Target, dihydrofolate reductase from Bacillales: MISFIVAMDRNRAIGVNNQLPWHLPADLAFFKRVTTGHTIVMGRKTYESIGRPLPKRRNVVLTQNKDFRVEGCDVVTNVNEVLHLSKQEDECFIIGGTQIFSLFWEHVDRLYVTYIDEEFEGDTFFPEIEKEKWELVSVTEGIVDEKNRYPHEFRVYERV

Starting design, an 86-residue minibinder: LKYYLMPLLGVDDDGKEYYLTAYRNDDGSFSLKLHDVDDDDSSLDLDDELVEEIKAFLKEKFKNEEPRPMSYGEFEREFEAWKRRQ

A model of the two together, with the target as the first chain:
Amino acid sequence: MISFIVAMDRNRAIGVNNQLPWHLPADLAFFKRVTTGHTIVMGRKTYESIGRPLPKRRNVVLTQNKDFRVEGCDVVTNVNEVLHLSKQEDECFIIGGTQIFSLFWEHVDRLYVTYIDEEFEGDTFFPEIEKEKWELVSVTEGIVDEKNRYPHEFRVYERV
Amino acid sequence: LKYYLMPLLGVDDDGKEYYLTAYRNDDGSFSLKLHDVDDDDSSLDLDDELVEEIKAFLKEKFKNEEPRPMSYGEFEREFEAWKRRQ
């Protein structure tokens, strides 16, 4: 089963200059909690932003560069390799970036969305989540405090 | 008071994930705090020498610009390059 996990603002911004536009520690904790023990799939630029393999997860980098190698990551070169491994696992998470989300948009069945009710400067965006095609099945209100300064909630969508 | 935030600064042998907060004090110096991703009230001590190196790096990097968040990958590349120049 393929899921997406992504944080976005009020305008569906997910990044600016290959970085998150915000600091929201609760989203880091949510991401770790949801993805630990599972496979995560990412593009090369997302891997370079993270900077190292994430522990207690199978790290997969999808890239057309057949010579790309990173210790601690599995490297695949096409969508079908990811689809194959996703059938062997309960849940496989696509974590970005934008090009990787686009490649798997027609294959994804569940979206884990951190919705941040603020407007940030962004240059990359998540596709519109059409209410006719996606059912909101879970909402958890995030706690706003000194460290988590933006109103936010954790949403789960399932494809109708 | 400004924060420099680096998600997932490091991972220890037990697979704990950390992020670093940094902020510029009124006198232009930097203060650092290391956070456990799972426990935002905890803080852990970095090695004193490493702390002073990171503070010196941040002071030079943001000398002529406003502090901003850095990804771990950006921080690692720039900090290691800065260290080689020292």

The site on the target combined hydrophobic residues (Pro25, Leu28, Phe31, Ile50, Leu54, Pro55) with basic ones (Lys32, Arg52, Arg57, Lys147), while Gln19, His23 and the backbone from Glu48 to Gly51 offered hydrogen-bonding groups. Binding was never measured, and all structures and outcomes described here were computed. Each mutant was made from the running best and compared with it. Replaced residues belong to the binder, and their contact partners to the target.

## Mutant 1

In D14S+E17R+Y19W+P69L, the original Glu17 had formed a salt bridge with target Arg57 and lain against Lys32 and Pro55, while Tyr19 had covered His23, Pro25 and Leu28. Asp14 had grazed Lys56, and Pro69 had grazed Gln19. The model indicated a greatly weakened interface. No reliable pose emerged, possibly because Arg17 faced a basic patch, although no replacement was tested alone.

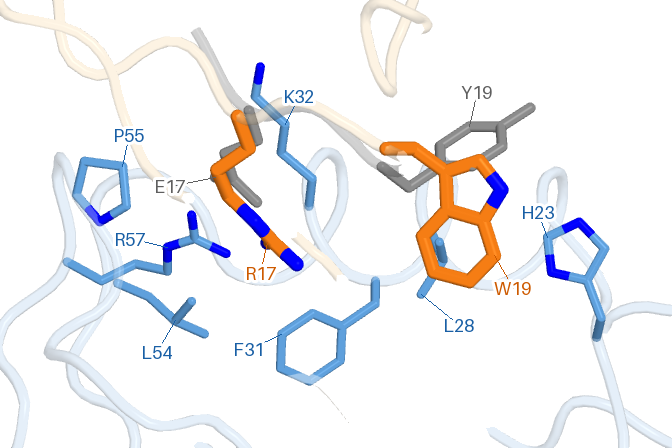
E17R and Y19W laid onto the earlier pose near target His23, Leu28, Lys32 and Arg57, with old side chains gray, new ones orange and target residues blue. Dashes in these pictures mark polar contacts in a single prediction; the discussion ignores those that don't recur across predictions.

## Mutant 2

E17Q+R68I removed the charge that paired Glu17 with target Arg57 and replaced Arg68, which had brushed Gln19. Predicted affinity fell sharply. The binder again could not be placed with confidence, and since Arg68 had been peripheral, the lost salt bridge seemed the likelier cause.

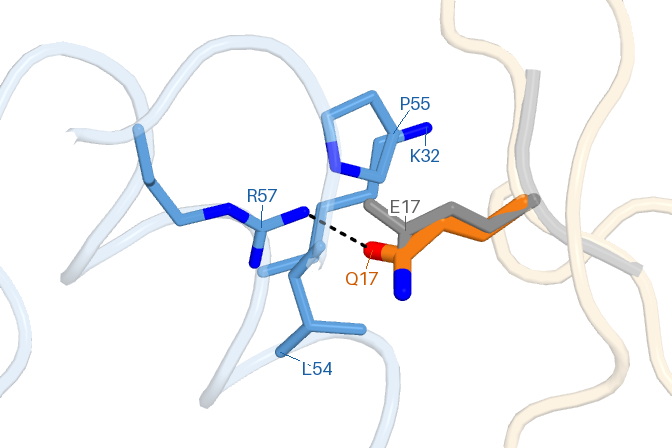
E17Q beside target Lys32, Leu54, Pro55 and Arg57.

## Mutant 3

L5T+L9F changed two strand residues: Leu5, which had rested on target His23, and Leu9, which had no stable partner. Predicted binding improved, and this mutant became the running best. Thr5 stayed against His23, and Phe9 just reached Arg52. Binder Ser71 gained a backbone hydrogen bond to Gln19, while binder Asp41 lost its salt bridge with Lys147. These shifts did not clearly explain the gain.

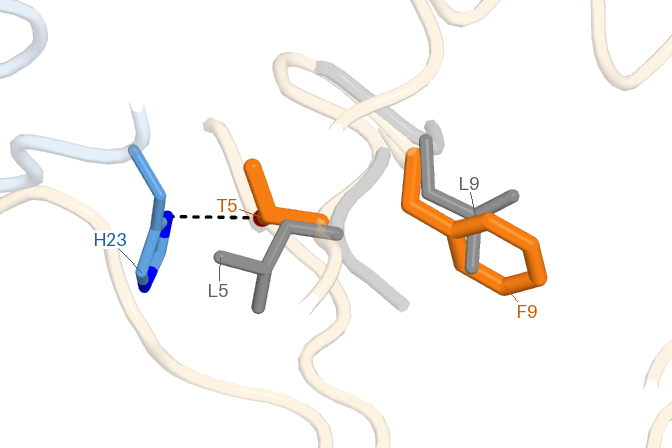
L5T and L9F with target His23.

## Mutant 4

Before L8F+V37I+D40P+E76R, loop residue Leu8 had no lasting contact, and Val37 had leaned on target Leu28 and Ala29. Asp40 had made a backbone hydrogen bond to Lys147 but sat near the like-charged Asp145, and Glu76 had grazed Gly51. The mutant was expected to bind more avidly than the running best and was carried forward.

Phe8 nestled against Phe31, Ile50 and Leu54, and Ile37 extended its reach to Lys32. Pro40 rested on Lys147, and Arg76 hydrogen-bonded to the Gly51 backbone. Added hydrophobic burial and relief of charge repulsion may both have helped.

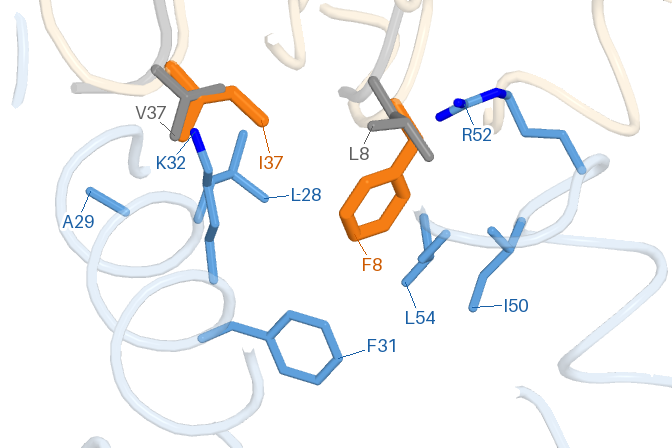
L8F and V37I among target Leu28, Ala29, Phe31, Ile50 and Leu54.

## Mutant 5

V11A+K16N shortened Val11, which had contacted target Arg52 and Pro55, and replaced Lys16, which had no consistent partner. The model left the interface about as strong as before, and the running best was retained. Ala11 kept only Pro55, Asn16 brushed Lys32, and binder Asp14 lost a backbone hydrogen bond to Lys56. The lost contacts apparently mattered little.

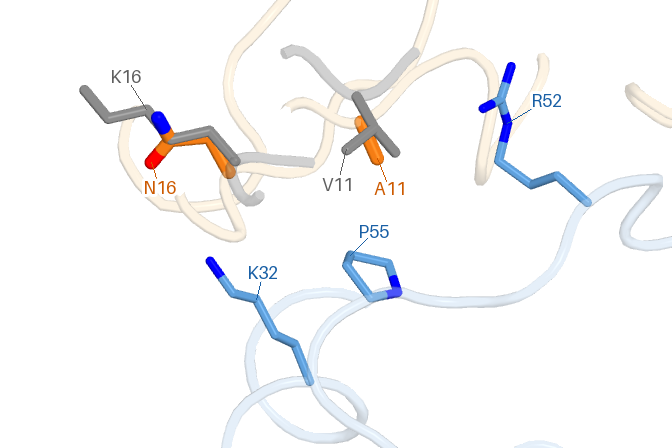
V11A and K16N near target Lys32, Arg52 and Pro55.

## Mutant 6

I37V+Y72K altered Ile37, which had lain against target Leu28, Ala29 and Lys32, and Tyr72 in the second helix, which had covered Gly51 and Arg52. Computed affinity dropped steeply, and no dependable pose was found. Valine had been compatible with earlier poses, so suspicion fell on Lys72, which would put a positive charge near Arg52 in place of a ring.

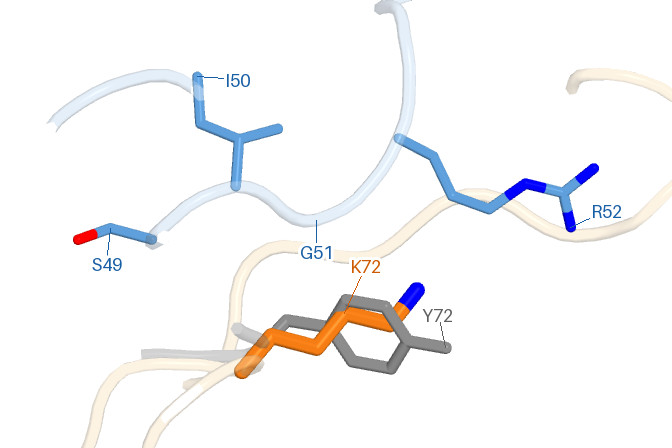
Y72K beside target Ser49, Ile50, Gly51 and Arg52.

## Mutant 7

G10D+Y72M replaced strand residue Gly10, which had scarcely reached target Arg52, and the tyrosine over Gly51 and Arg52. Relative to the running best, predicted binding deteriorated. Asp10 formed a salt bridge with Arg52, and Met72 made a main-chain hydrogen bond with Ser49. Neither appeared to make up for the lost aromatic packing, though Asp10 may have carried its own cost.

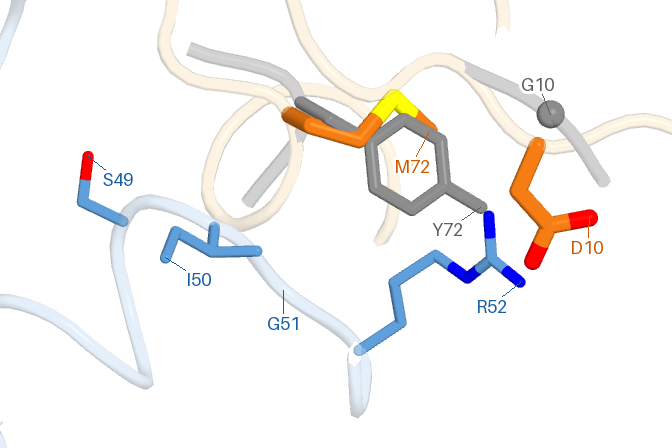
G10D and Y72M with target Ser49, Ile50, Gly51 and Arg52.

## Mutant 8

F8Y added a hydroxyl to the ring seated against target Phe31, Ile50 and Leu54. This binder was predicted to bind more avidly and became the running best. Tyr8 kept Ile50 and Leu54, left Phe31 and made a backbone hydrogen bond to Arg52, while binder Asp14 lost its bond to Lys56. A more polar ring may have suited a hydrophobic patch bordered by charges.

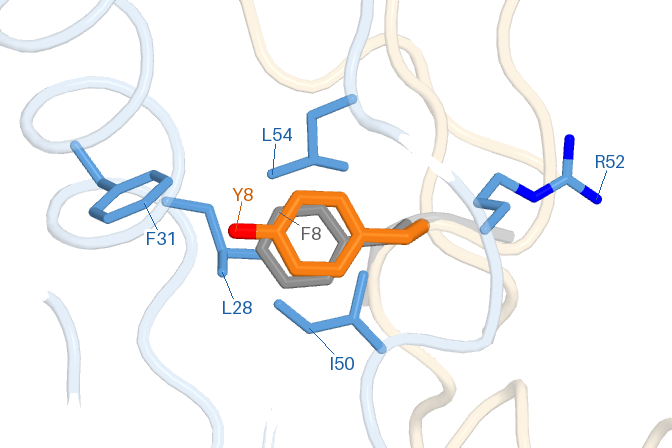
F8Y among target Phe31, Ile50, Arg52 and Leu54.

## Mutant 9

Before V11W+T21H+D38E+G73N, Val11 had contacted target Arg52 and Pro55, and Thr21 had grazed His23. Asp38 had formed a salt bridge with Lys32, and Gly73 a main-chain hydrogen bond with Ser49. The model showed a much weaker interface.

Trp11 kept the valine's partners, but His21 lost contact and Glu38 lost the salt bridge. Asn73 bonded to the Glu48 backbone instead, and binder Met70, Arg76 and Arg77 all lost hydrogen bonds. A side chain at position 73 may have displaced the helix, although its effect was not isolated.

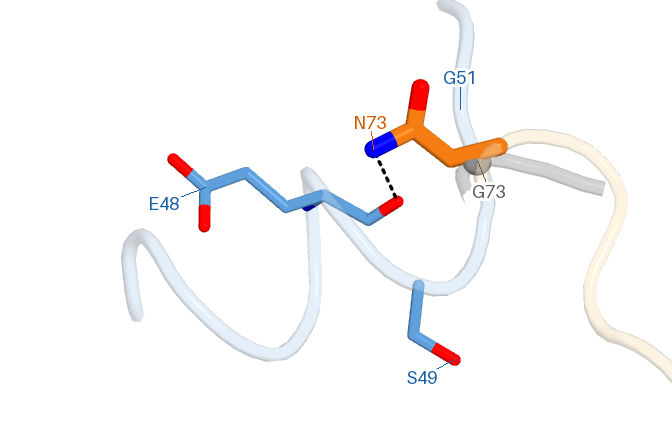
G73N beside target Glu48, Ser49 and Gly51.

## Mutant 10

Y19R+E74A removed the ring lying on target His23, Pro25 and Leu28, together with the Glu74 hydrogen bond to Gln19. Predicted affinity fell a long way, leaving no trustworthy pose. Arginine was probably a poor match for that largely nonpolar surface, but the loss of Glu74 could also have contributed.

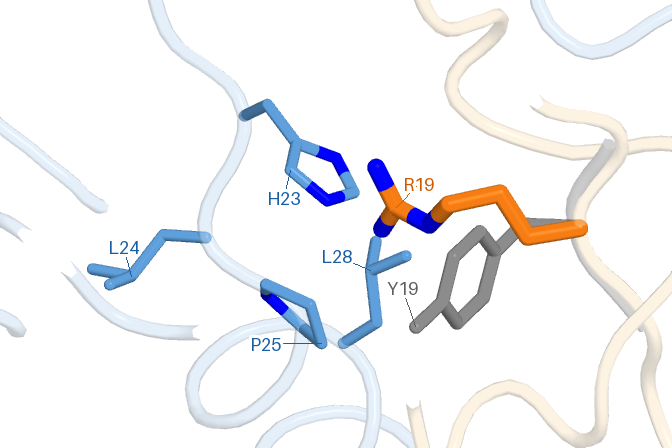
Y19R laid onto the earlier pose near target His23, Leu24, Pro25 and Leu28.

## Mutant 11

T21V exchanged a hydroxyl for a methyl on a strand residue at the edge of target His23. Modelled binding remained about level with the running best, which was kept. Val21 touched His23 just as lightly, suggesting that polarity mattered little there.

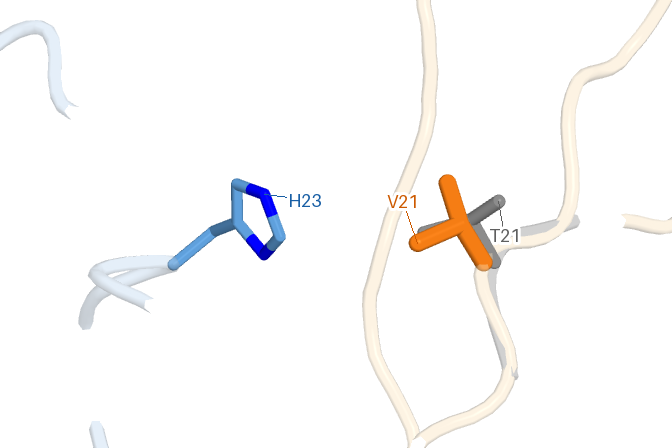
T21V next to target His23.

## Mutant 12

M6I+Y8F replaced Met6, which had no stable target contact, and Tyr8, which had rested on Ile50 and Leu54. The mutant was expected to bind about as avidly as the running best and was not adopted. Ile6 stayed off the target, while Phe8 met Leu28, Phe31 and Leu54. The backbone bond to Arg52 survived, so it did not require tyrosine. Given mutant 8, Ile6 may have offset the hydroxyl's loss.

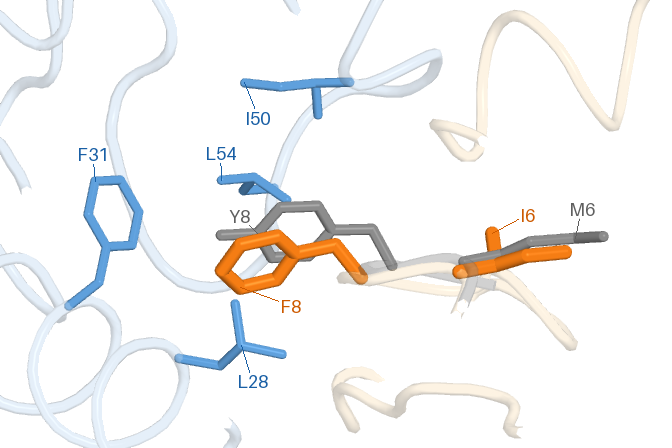
M6I and Y8F with target Leu28, Phe31, Ile50 and Leu54.

## Mutant 13

K16N+D48E changed Lys16, by now brushing target Lys32 and Pro55, and Asp48, which had no partner from its place in the first helix. The model found the interface about equally strong, and the running best stood. Asn16 grazed Lys32, binder Glu48 remained unengaged, and binder Tyr3 gained a hydrogen bond to Arg149 without evident benefit.

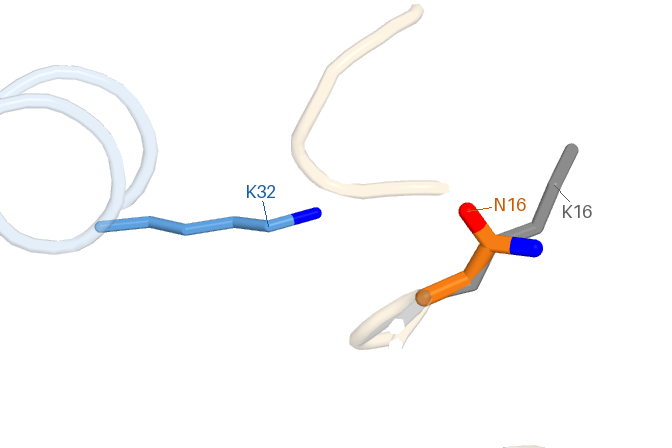
K16N near target Lys32.

## Mutant 14

Y8I+V11L+D38S+P40T altered Tyr8 on target Ile50 and Leu54, Val11 on Arg52 and Pro55, Asp38 paired with Lys32, and Pro40 on Lys147. Computed affinity declined severely. Ile8 lost contact, Leu11 only skimmed Arg52, Ser38 hydrogen-bonded to Lys32, and Thr40 moved to Pro25. Binder Pro69, Met70 and Tyr72 also lost hydrogen bonds. Removal of both the ring and the salt bridge plausibly loosened the complex.

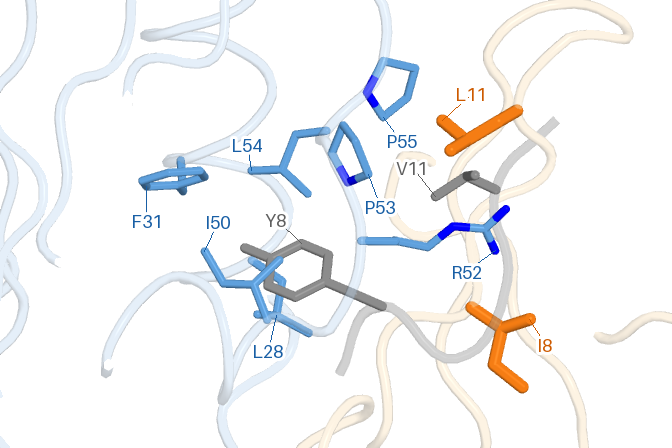
Y8I and V11L among target Ile50, Arg52, Leu54 and Pro55.

## Mutant 15

R68Q neutralized a loop residue in marginal contact with target Gln19. Predicted binding persisted essentially unchanged, and the replacement was not kept. Gln68 had no lasting partner, consistent with a peripheral position.

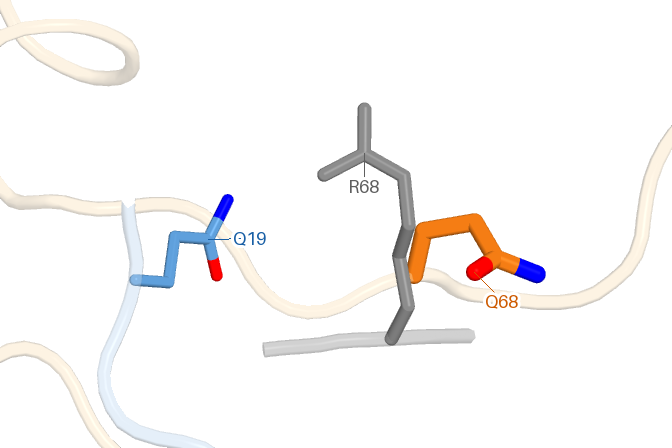
R68Q near target Gln19.

## Mutant 16

Y3T removed a first-strand ring that had leaned on target His23. The binder was expected to hold the target about as avidly as the running best, which remained in place. Thr3 no longer reached the target, so the contact appeared dispensable.

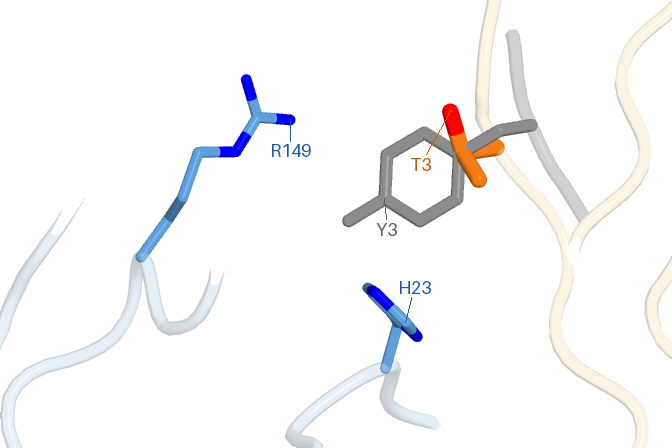
Y3T with target His23 and Arg149.

## Mutant 17

M6I+S29T replaced two strand residues, neither in steady contact with the target. The model indicated a stronger interface, and both replacements were carried forward. Ile6 and Thr29 also stayed clear of the target, so contacts did not explain the result. Their β-branched side chains may have stabilized the binder's sheet.

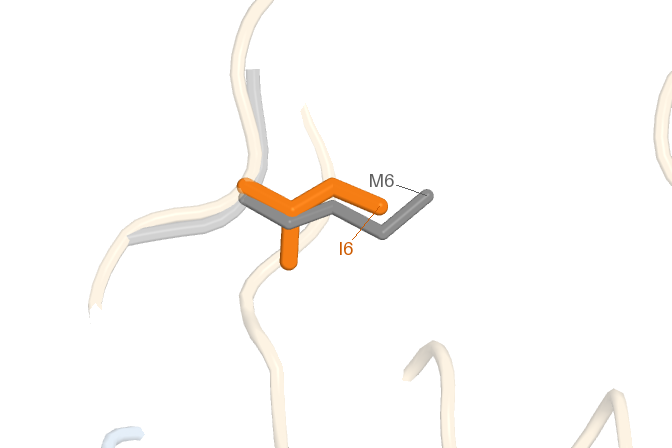
M6I, with no target residue close enough to be drawn.

## Mutant 18

D14K+E17H replaced Asp14, which had grazed target Lys56, and Glu17, the salt-bridge partner of Arg57. Predicted affinity fell markedly. Lys14 still grazed Lys56, and His17 stayed against Lys32 and Pro55 but offered Arg57 only a hydrogen bond. Binder Asp38 lost its packing with Lys32. As in mutants 1 and 2, losing negative charge opposite this basic patch was the probable cause.

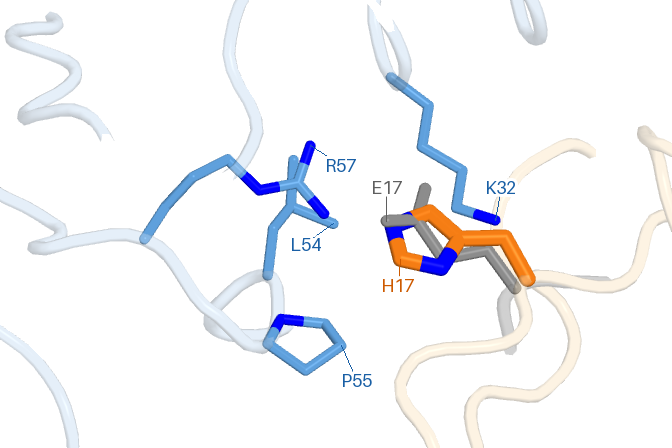
E17H beside target Lys32, Leu54, Pro55 and Arg57.

## Final design and target preferences

Mutant 17 was the best overall and was predicted to bind far better than the starting design, from which it differed by L5T+M6I+L8Y+L9F+S29T+V37I+D40P+E76R.

Final sequence: LKYYTIPYFGVDDDGKEYYLTAYRNDDGTFSLKLHDIDDPDSSLDLDDELVEEIKAFLKEKFKNEEPRPMSYGEFRREFEAWKRRQ

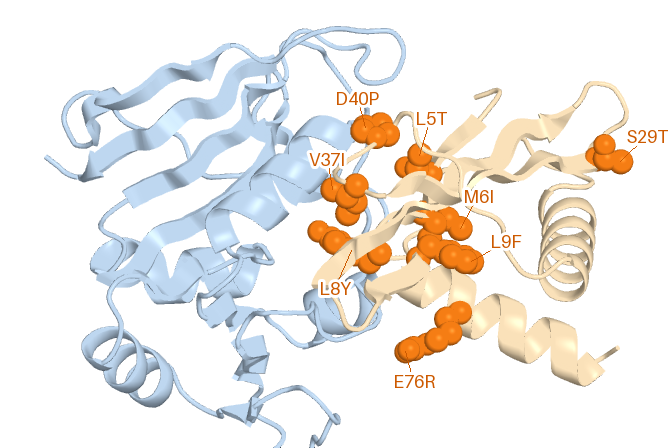
The final complex, with the target pale blue, the binder pale orange and side chains that differ from the start as orange spheres.

The predictions favored aromatic side chains at three binder positions: 8 against target Ile50 and Leu54, preferably as tyrosine; 19 over His23, Pro25 and Leu28; and 72 along Ile50, Gly51 and Arg52. They also favored acids facing the basic rim, with binder Glu17 opposite Arg57 and Asp38 opposite Lys32. Binder Gly73 appeared to let the second helix approach the target backbone, where Arg76 and Arg77 made hydrogen bonds. Binder Ile37, Pro40 and β-branched residues at positions 6 and 29 accompanied gains, whereas positions 3, 16 and 68 tolerated the changes tried.

Most of these preferences were inferred from combined replacements. With that caveat, the predictions argued against removing the three rings, neutralizing or reversing the charge at position 17, disturbing the Asp38 salt bridge, or enlarging Gly73.